Side-chain changes in a minibinder against a MarR family regulator

The starting design was an 88-residue minibinder, modelled with its three helices lying against a MarR family transcriptional regulator from Methanomicrobia.

Target sequence: MYEEFVGKHISYLHRYARRYYDRELEPYGIGGAQLQILMPLYKMDGISQELLAQTIKVDKTTIARSIKKLVDKGYILRQTDEKDRRSYRIFLTEKGKTTEHEMMEIFNRWENNLLSKFDNDQRE

Starting binder: MFSFFYVSEFLAGVSSINVPVRTMKAIIEALIKELKDLLKELEESIKSSSSEDREQAKKIIKMVEKDIKYLKKLERMAERKIKKQEKQ

The predicted pose of the binder on its target:
Amino acid sequence: MYEEFVGKHISYLHRYARRYYDRELEPYGIGGAQLQILMPLYKMDGISQELLAQTIKVDKTTIARSIKKLVDKGYILRQTDEKDRRSYRIFLTEKGKTTEHEMMEIFNRWENNLLSKFDNDQRE
Amino acid sequence: MFSFFYVSEFLAGVSSINVPVRTMKAIIEALIKELKDLLKELEESIKSSSSEDREQAKKIIKMVEKDIKYLKKLERMAERKIKKQEKQ
């Protein structure tokens, strides 16, 4: 019961956060689903699609749709792995690399608001 | 700071609404458990990975460990606030 109650709050929080990211990312033609793929790539360009999906806890169908949108918008390239034709590796394009700063700003904007929830009542 | 999107998405949601500190602490604990489970999965997948995939998995492991450390700091902050509220 306690864990089920927390789980329902997590679902609502996910929905609110997704709305925030979708709104902020609209000028870039992407949404939160795409940002969750870009963020690991800034550290791990050329990551296998399988490892990426495992890392962000997203199923194959969902990640394939998000990757296709990022390719269509020019942020990433997907290439077949020469050693395993059934697997893919994901790379940032030049556009993907040059927009990193804006994406990091959007991604991290929540932190100050969160930290203030622990401190503001203490300051009086 | 950089975090995995999964963690940041939930924490961004928490920051956007008025959530009681006890509920926030419980969410942080749930996120820590999720990341510890991810570490176990990555450590298992390294055993059968190519050298390139192994190096990337090691980078992910370090990032996840950093996020766990950050979440534990937030958990301590939430616990301190809970204790202050109970003393008043």

Binder helix 1 set Phe5 among target Tyr21, Leu35 and Phe107, then ran past target Trp110, Leu114 and Leu13. Helix 2 reached target His9 and Lys57, while helix 3 stretched from target Met44 and Leu51 to Phe118. All structures and outcomes here are computed predictions, untested by experiment.

Once L38P and Y70F were introduced, the first candidate became a weaker predicted binder than the start, which remained the current lead. It could not be placed reliably on the target. Proline may have disrupted helix 2, and phenylalanine lacks the hydroxyl of binder Tyr70, which had hydrogen-bonded to target Glu111.

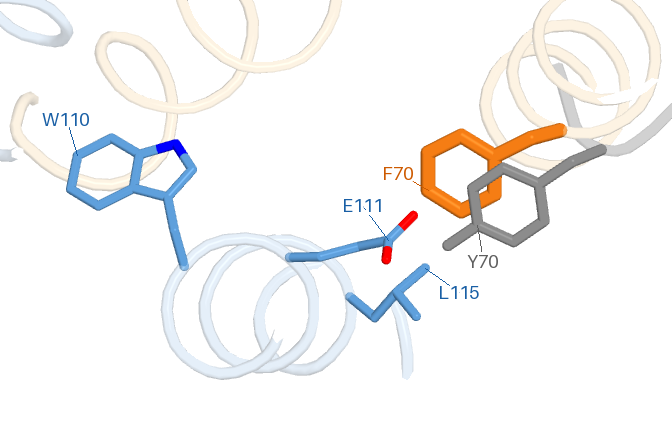
Y70F, with the old side chain gray, the new one orange, and target Trp110, Glu111 and Leu115 blue. In every panel, a dashed line is a polar contact in that particular model; the description keeps to bonds found in a majority of the models.

Versus the current lead, the I60E and A78S candidate was predicted to bind far more weakly, and its placement was uncertain. In helix 3, Ile60 had nestled among target Met44, Leu51 and Thr55, and Ala78 against target Phe118. Charged or polar replacements probably suited these largely greasy surfaces poorly.

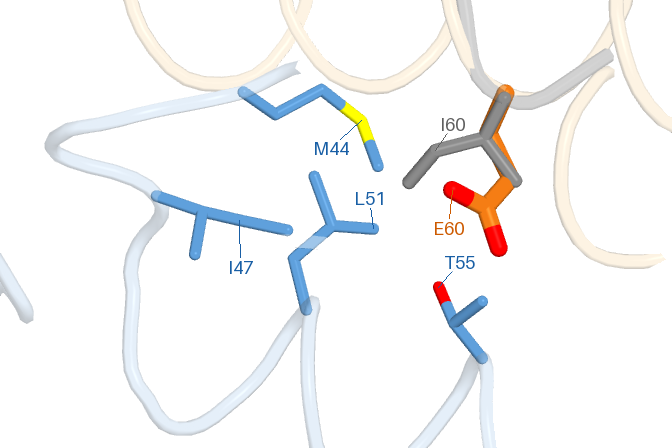
I60E, laid onto the earlier design's pose, with target Met44, Ile47, Leu51 and Thr55.

D53E and K59I left predicted binding essentially unchanged and were not kept. In helix 3, Glu53 gave up aspartate's salt bridge to target Arg89 and approached the like charge of target Glu50, while Ile59 still touched target Met44. Contacts gained elsewhere may have compensated.

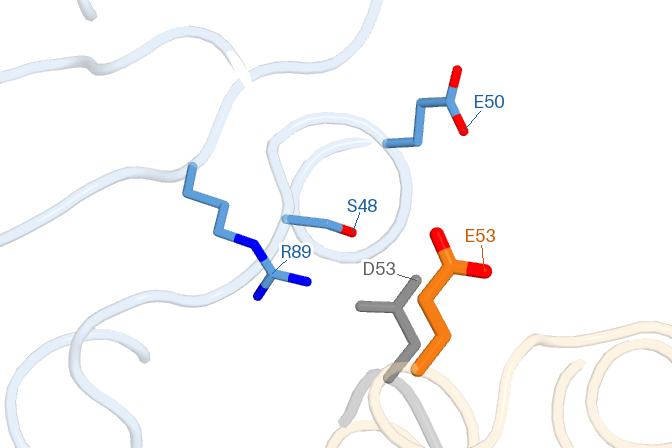
D53E with target Ser48, Glu50 and Arg89.

The model suggested that F5Y, V14P and L38V left affinity far lower than before. No dependable binding arrangement emerged. Proline could have distorted helix 1 where Val14 had met target Leu13, and an added hydroxyl may have crowded the pocket around binder Phe5. Binder Leu38 had only grazed the target.

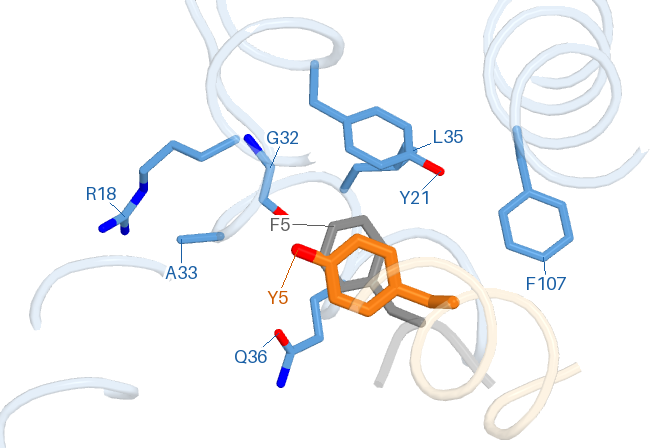
F5Y with target Tyr21, Leu35, Gln36 and Phe107.

Under F2R, S16A and D53L, computed affinity held roughly steady, so the current lead stayed. Binder Arg2 leaned on target Glu111, and position 16 still lacked a consistent partner. Binder Leu53 traded the salt bridge for packing against target Leu51, again suggesting that the bridge was replaceable.

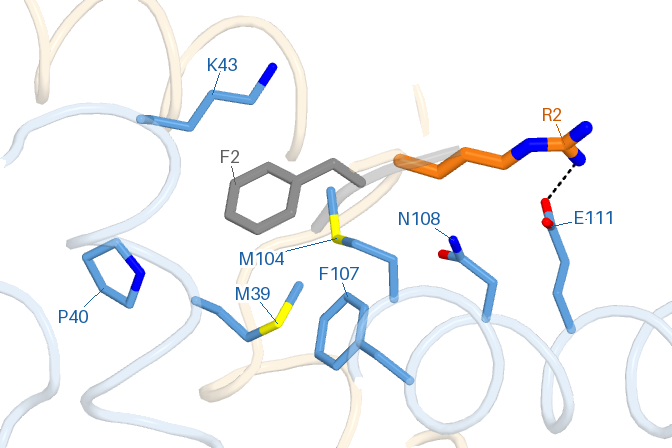
F2R with target Phe107, Asn108 and Glu111.

Once I17L and S45R were made, the modelled interaction was strengthened, and both were carried forward. In helix 1, Leu17 kept isoleucine's contacts and added target Tyr12. In helix 2, Arg45 reached much farther than serine, forming a salt bridge with target Glu50 and a hydrogen bond to Gln54. Either mutation could explain the gain.

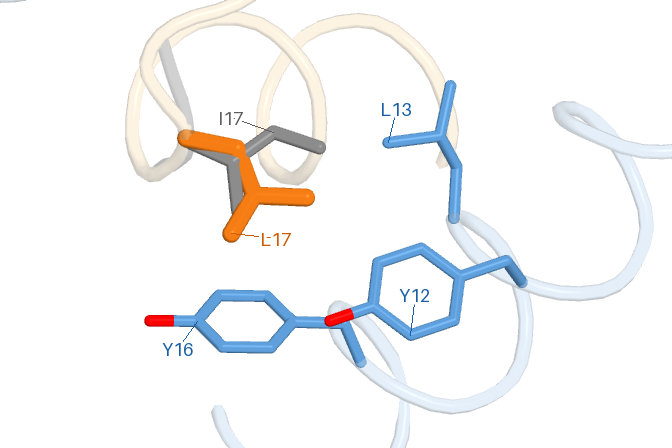
I17L with target Tyr12, Leu13 and Tyr16.

With G13F, K59W and A78L introduced, the candidate became a far weaker binder in the prediction and was dropped. Its position was unresolved, but crowding seemed plausible: every mutation added bulk, with binder Gly13 having lain near target Leu13, Lys59 against target Met44, and Ala78 against target Phe118.

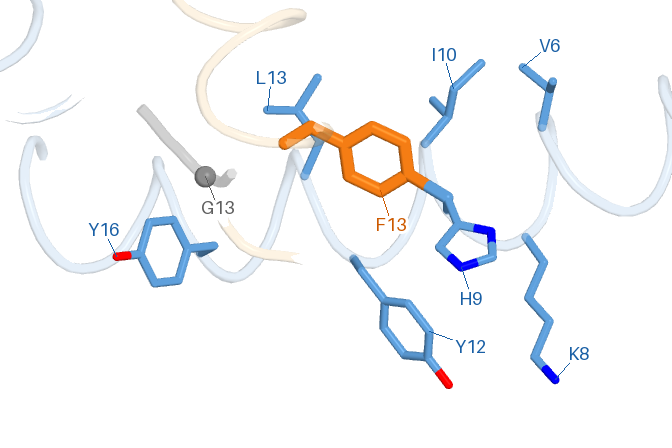
G13F with target His9, Tyr12, Leu13 and Tyr16.

Against the current lead, the M1S, V19Y and M63W candidate was predicted to be the stronger binder, and it took over. Binder Val19, in a loop, had made no lasting contact, whereas tyrosine hydrogen-bonded to target His9 and lay against Leu13, a plausible source of the gain. Binder Trp63 offered target Lys43 and Met44 a broader surface, and binder Ser1 retained a backbone hydrogen bond to target Glu111.

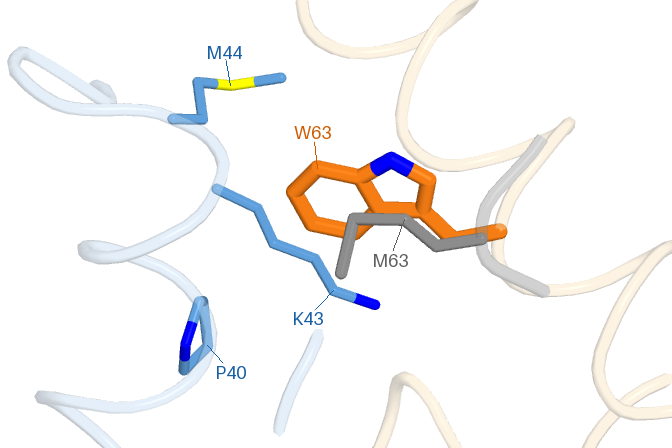
M63W with target Pro40, Lys43 and Met44.

E9S, E34Y and K59M left expected binding about the same and were set aside. Shortening binder Glu9 exchanged a hydrogen bond to target His14 for a backbone one to Trp110. Binder Tyr34 settled against target Lys57, perhaps offsetting a loss, while Met59 maintained the contact with target Met44.

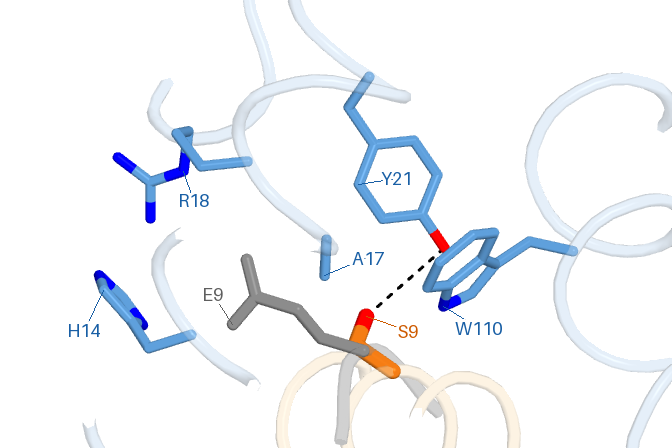
E9S with target His14, Arg18 and Trp110.

According to the model, Y6E and A78V left affinity much lower than before, and neither was kept. Binder position 6 lost its faint contact with target Thr55, and Val78, like alanine, only brushed target Phe118. These local changes explained little, but binder Phe5 lost its packing against target Tyr21, Leu35 and Gln36, perhaps unsettled by the neighbouring charge.

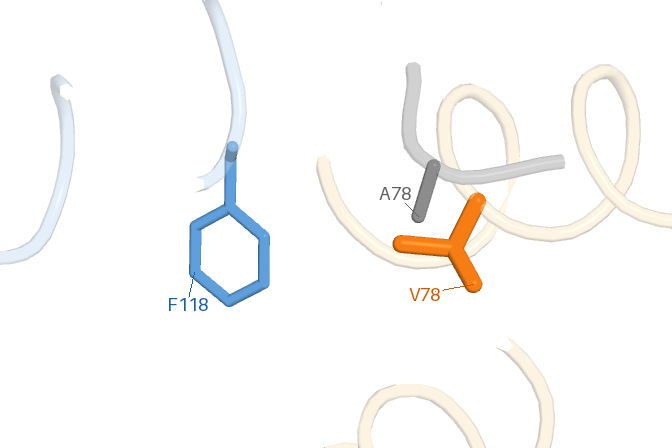
A78V with target Phe118.

Under F10I and A12S, predicted affinity went up, and both helix 1 mutations joined the current lead. Binder Ile10 touched target Ile10, Leu13 and His14 just as phenylalanine had, and binder Ser12 stayed against target Trp110. The contacts did not explain the improvement.

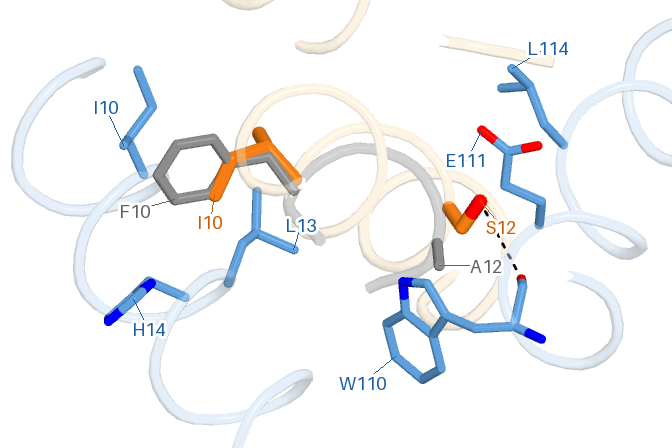
F10I and A12S with target Ile10, Leu13, His14 and Trp110.

Once G13A, V14M and E34Y were made, the computed interaction was strengthened, and all were retained. The methyl of binder Ala13 met target Leu13 and Trp110, apparently filling a space too small for phenylalanine. The longer binder Met14 bridged target Leu13 and Leu114. Binder Tyr34 again rested on target Lys57, but its earlier appearance in a neutral candidate suggested that the helix 1 mutations mattered more.

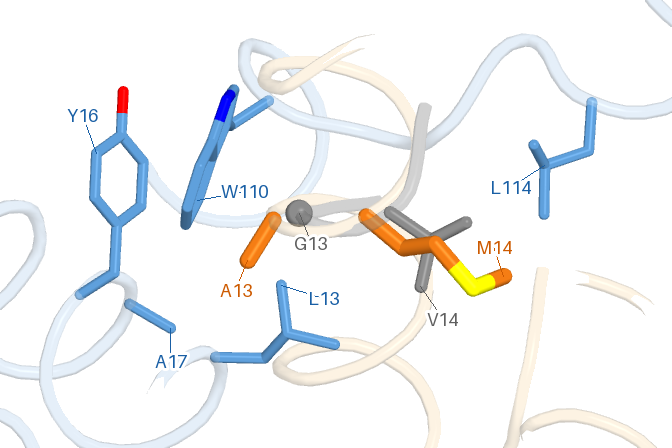
G13A and V14M with target Leu13, Trp110 and Leu114.

With S3G, R45E and K59Q introduced, the binder was predicted to be neither tighter nor weaker, and the current lead stood. Binder Gly3 lost a hydrogen bond to target Lys43, while Gln59 stayed on target Met44. Reversing the charge at binder position 45 removed the bonds to target Glu50 and Gln54, hinting that I17L had contributed more than S45R.

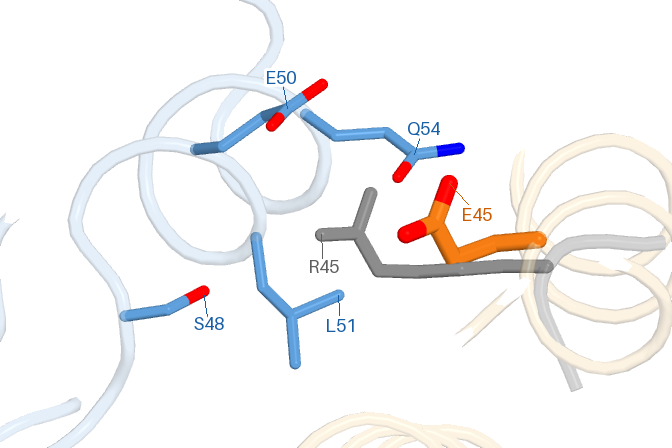
R45E with target Glu50, Leu51 and Gln54.

Versus the current lead, the F4Y, E9D and L11A candidate was by far the weaker predicted binder. Trimming binder Leu11 removed its packing on target Asn112 and Leu114. The shorter binder Asp9 abandoned target His14 and Arg18, hydrogen-bonding to Tyr21 and Trp110 instead, while binder Tyr4 gained a backbone hydrogen bond to target Ile56. Since position 9 had tolerated serine, losing leucine seemed the likelier cause.

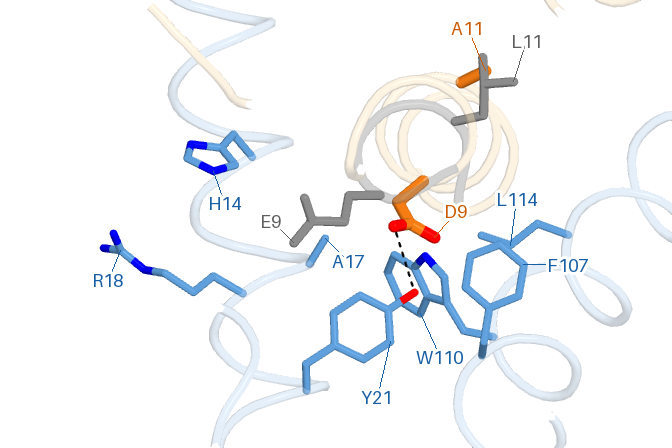
E9D and L11A with target His14, Arg18, Tyr21, Trp110 and Leu114.

S1H and K73M made no real difference to modelled binding and were not adopted. Both sites seemed peripheral: before and after, binder position 1 only skimmed target Glu111, and position 73, in helix 3, hardly reached target Leu115.

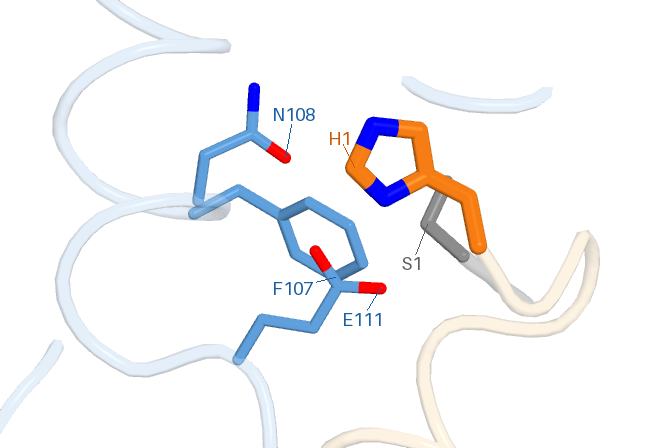
S1H with target Phe107, Asn108 and Glu111.

The model suggested that S3R and N18D left affinity about where it was, so neither loop mutation was kept. Binder Arg3 lost serine's hydrogen bond to target Lys43, which again appeared dispensable. Binder Asp18 made only glancing contact with target Lys117, despite their opposite charges.

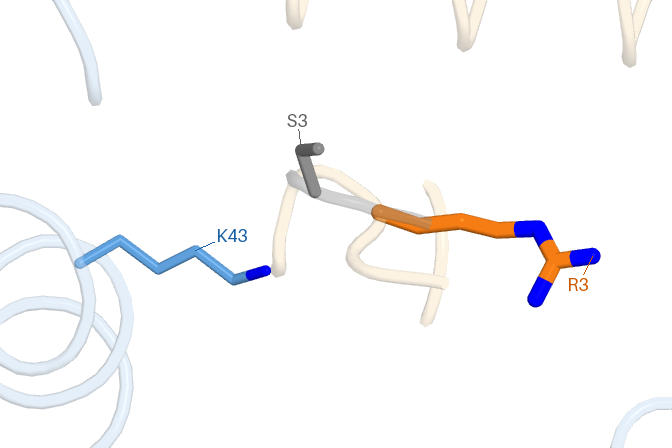
S3R with target Lys43.

The best design carried M1S, F10I, A12S, G13A, V14M, I17L, V19Y, E34Y, S45R and M63W, and was predicted to bind far better than the start.

Final binder: SFSFFYVSEILSAMSSLNYPVRTMKAIIEALIKYLKDLLKELEERIKSSSSEDREQAKKIIKWVEKDIKYLKKLERMAERKIKKQEKQ

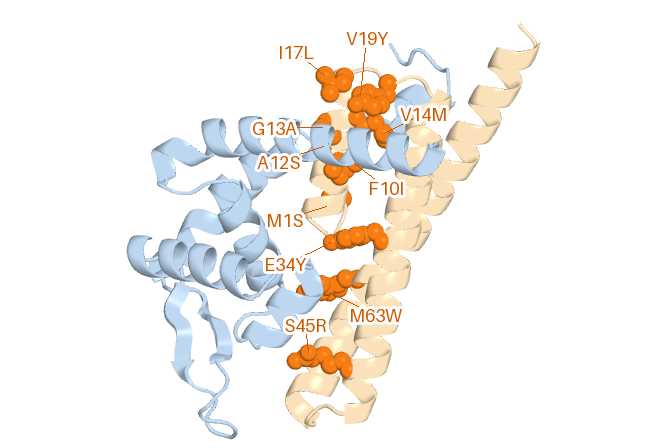
The final complex, with the target pale blue, the binder pale orange, and side chains that differ from the start as orange spheres.

The predictions favored close, mostly hydrophobic packing along binder helix 1: Phe5 in the target's Tyr21 and Phe107 pocket, Leu11 and Met14 on target Leu114, Ile10 on target Leu13, small residues at 12 and 13 beside target Trp110, and Leu17 against target Tyr12 and Tyr16. Beyond it, they favored binder Tyr19 at target His9, binder Ile60 and Trp63 around target Met44, and binder Ala78 at target Phe118. The salt bridges from binder positions 45 and 53 appeared optional, and position 59 accepted several side chains.

Because mutations always came in groups, the cautions are inferences. On the binder, the predictions argued against proline within helices, charge at 60 or at 6, anything that displaces Phe5, a bulky ring at 13, trimming Leu11, and replacing Leu38 or Ala78.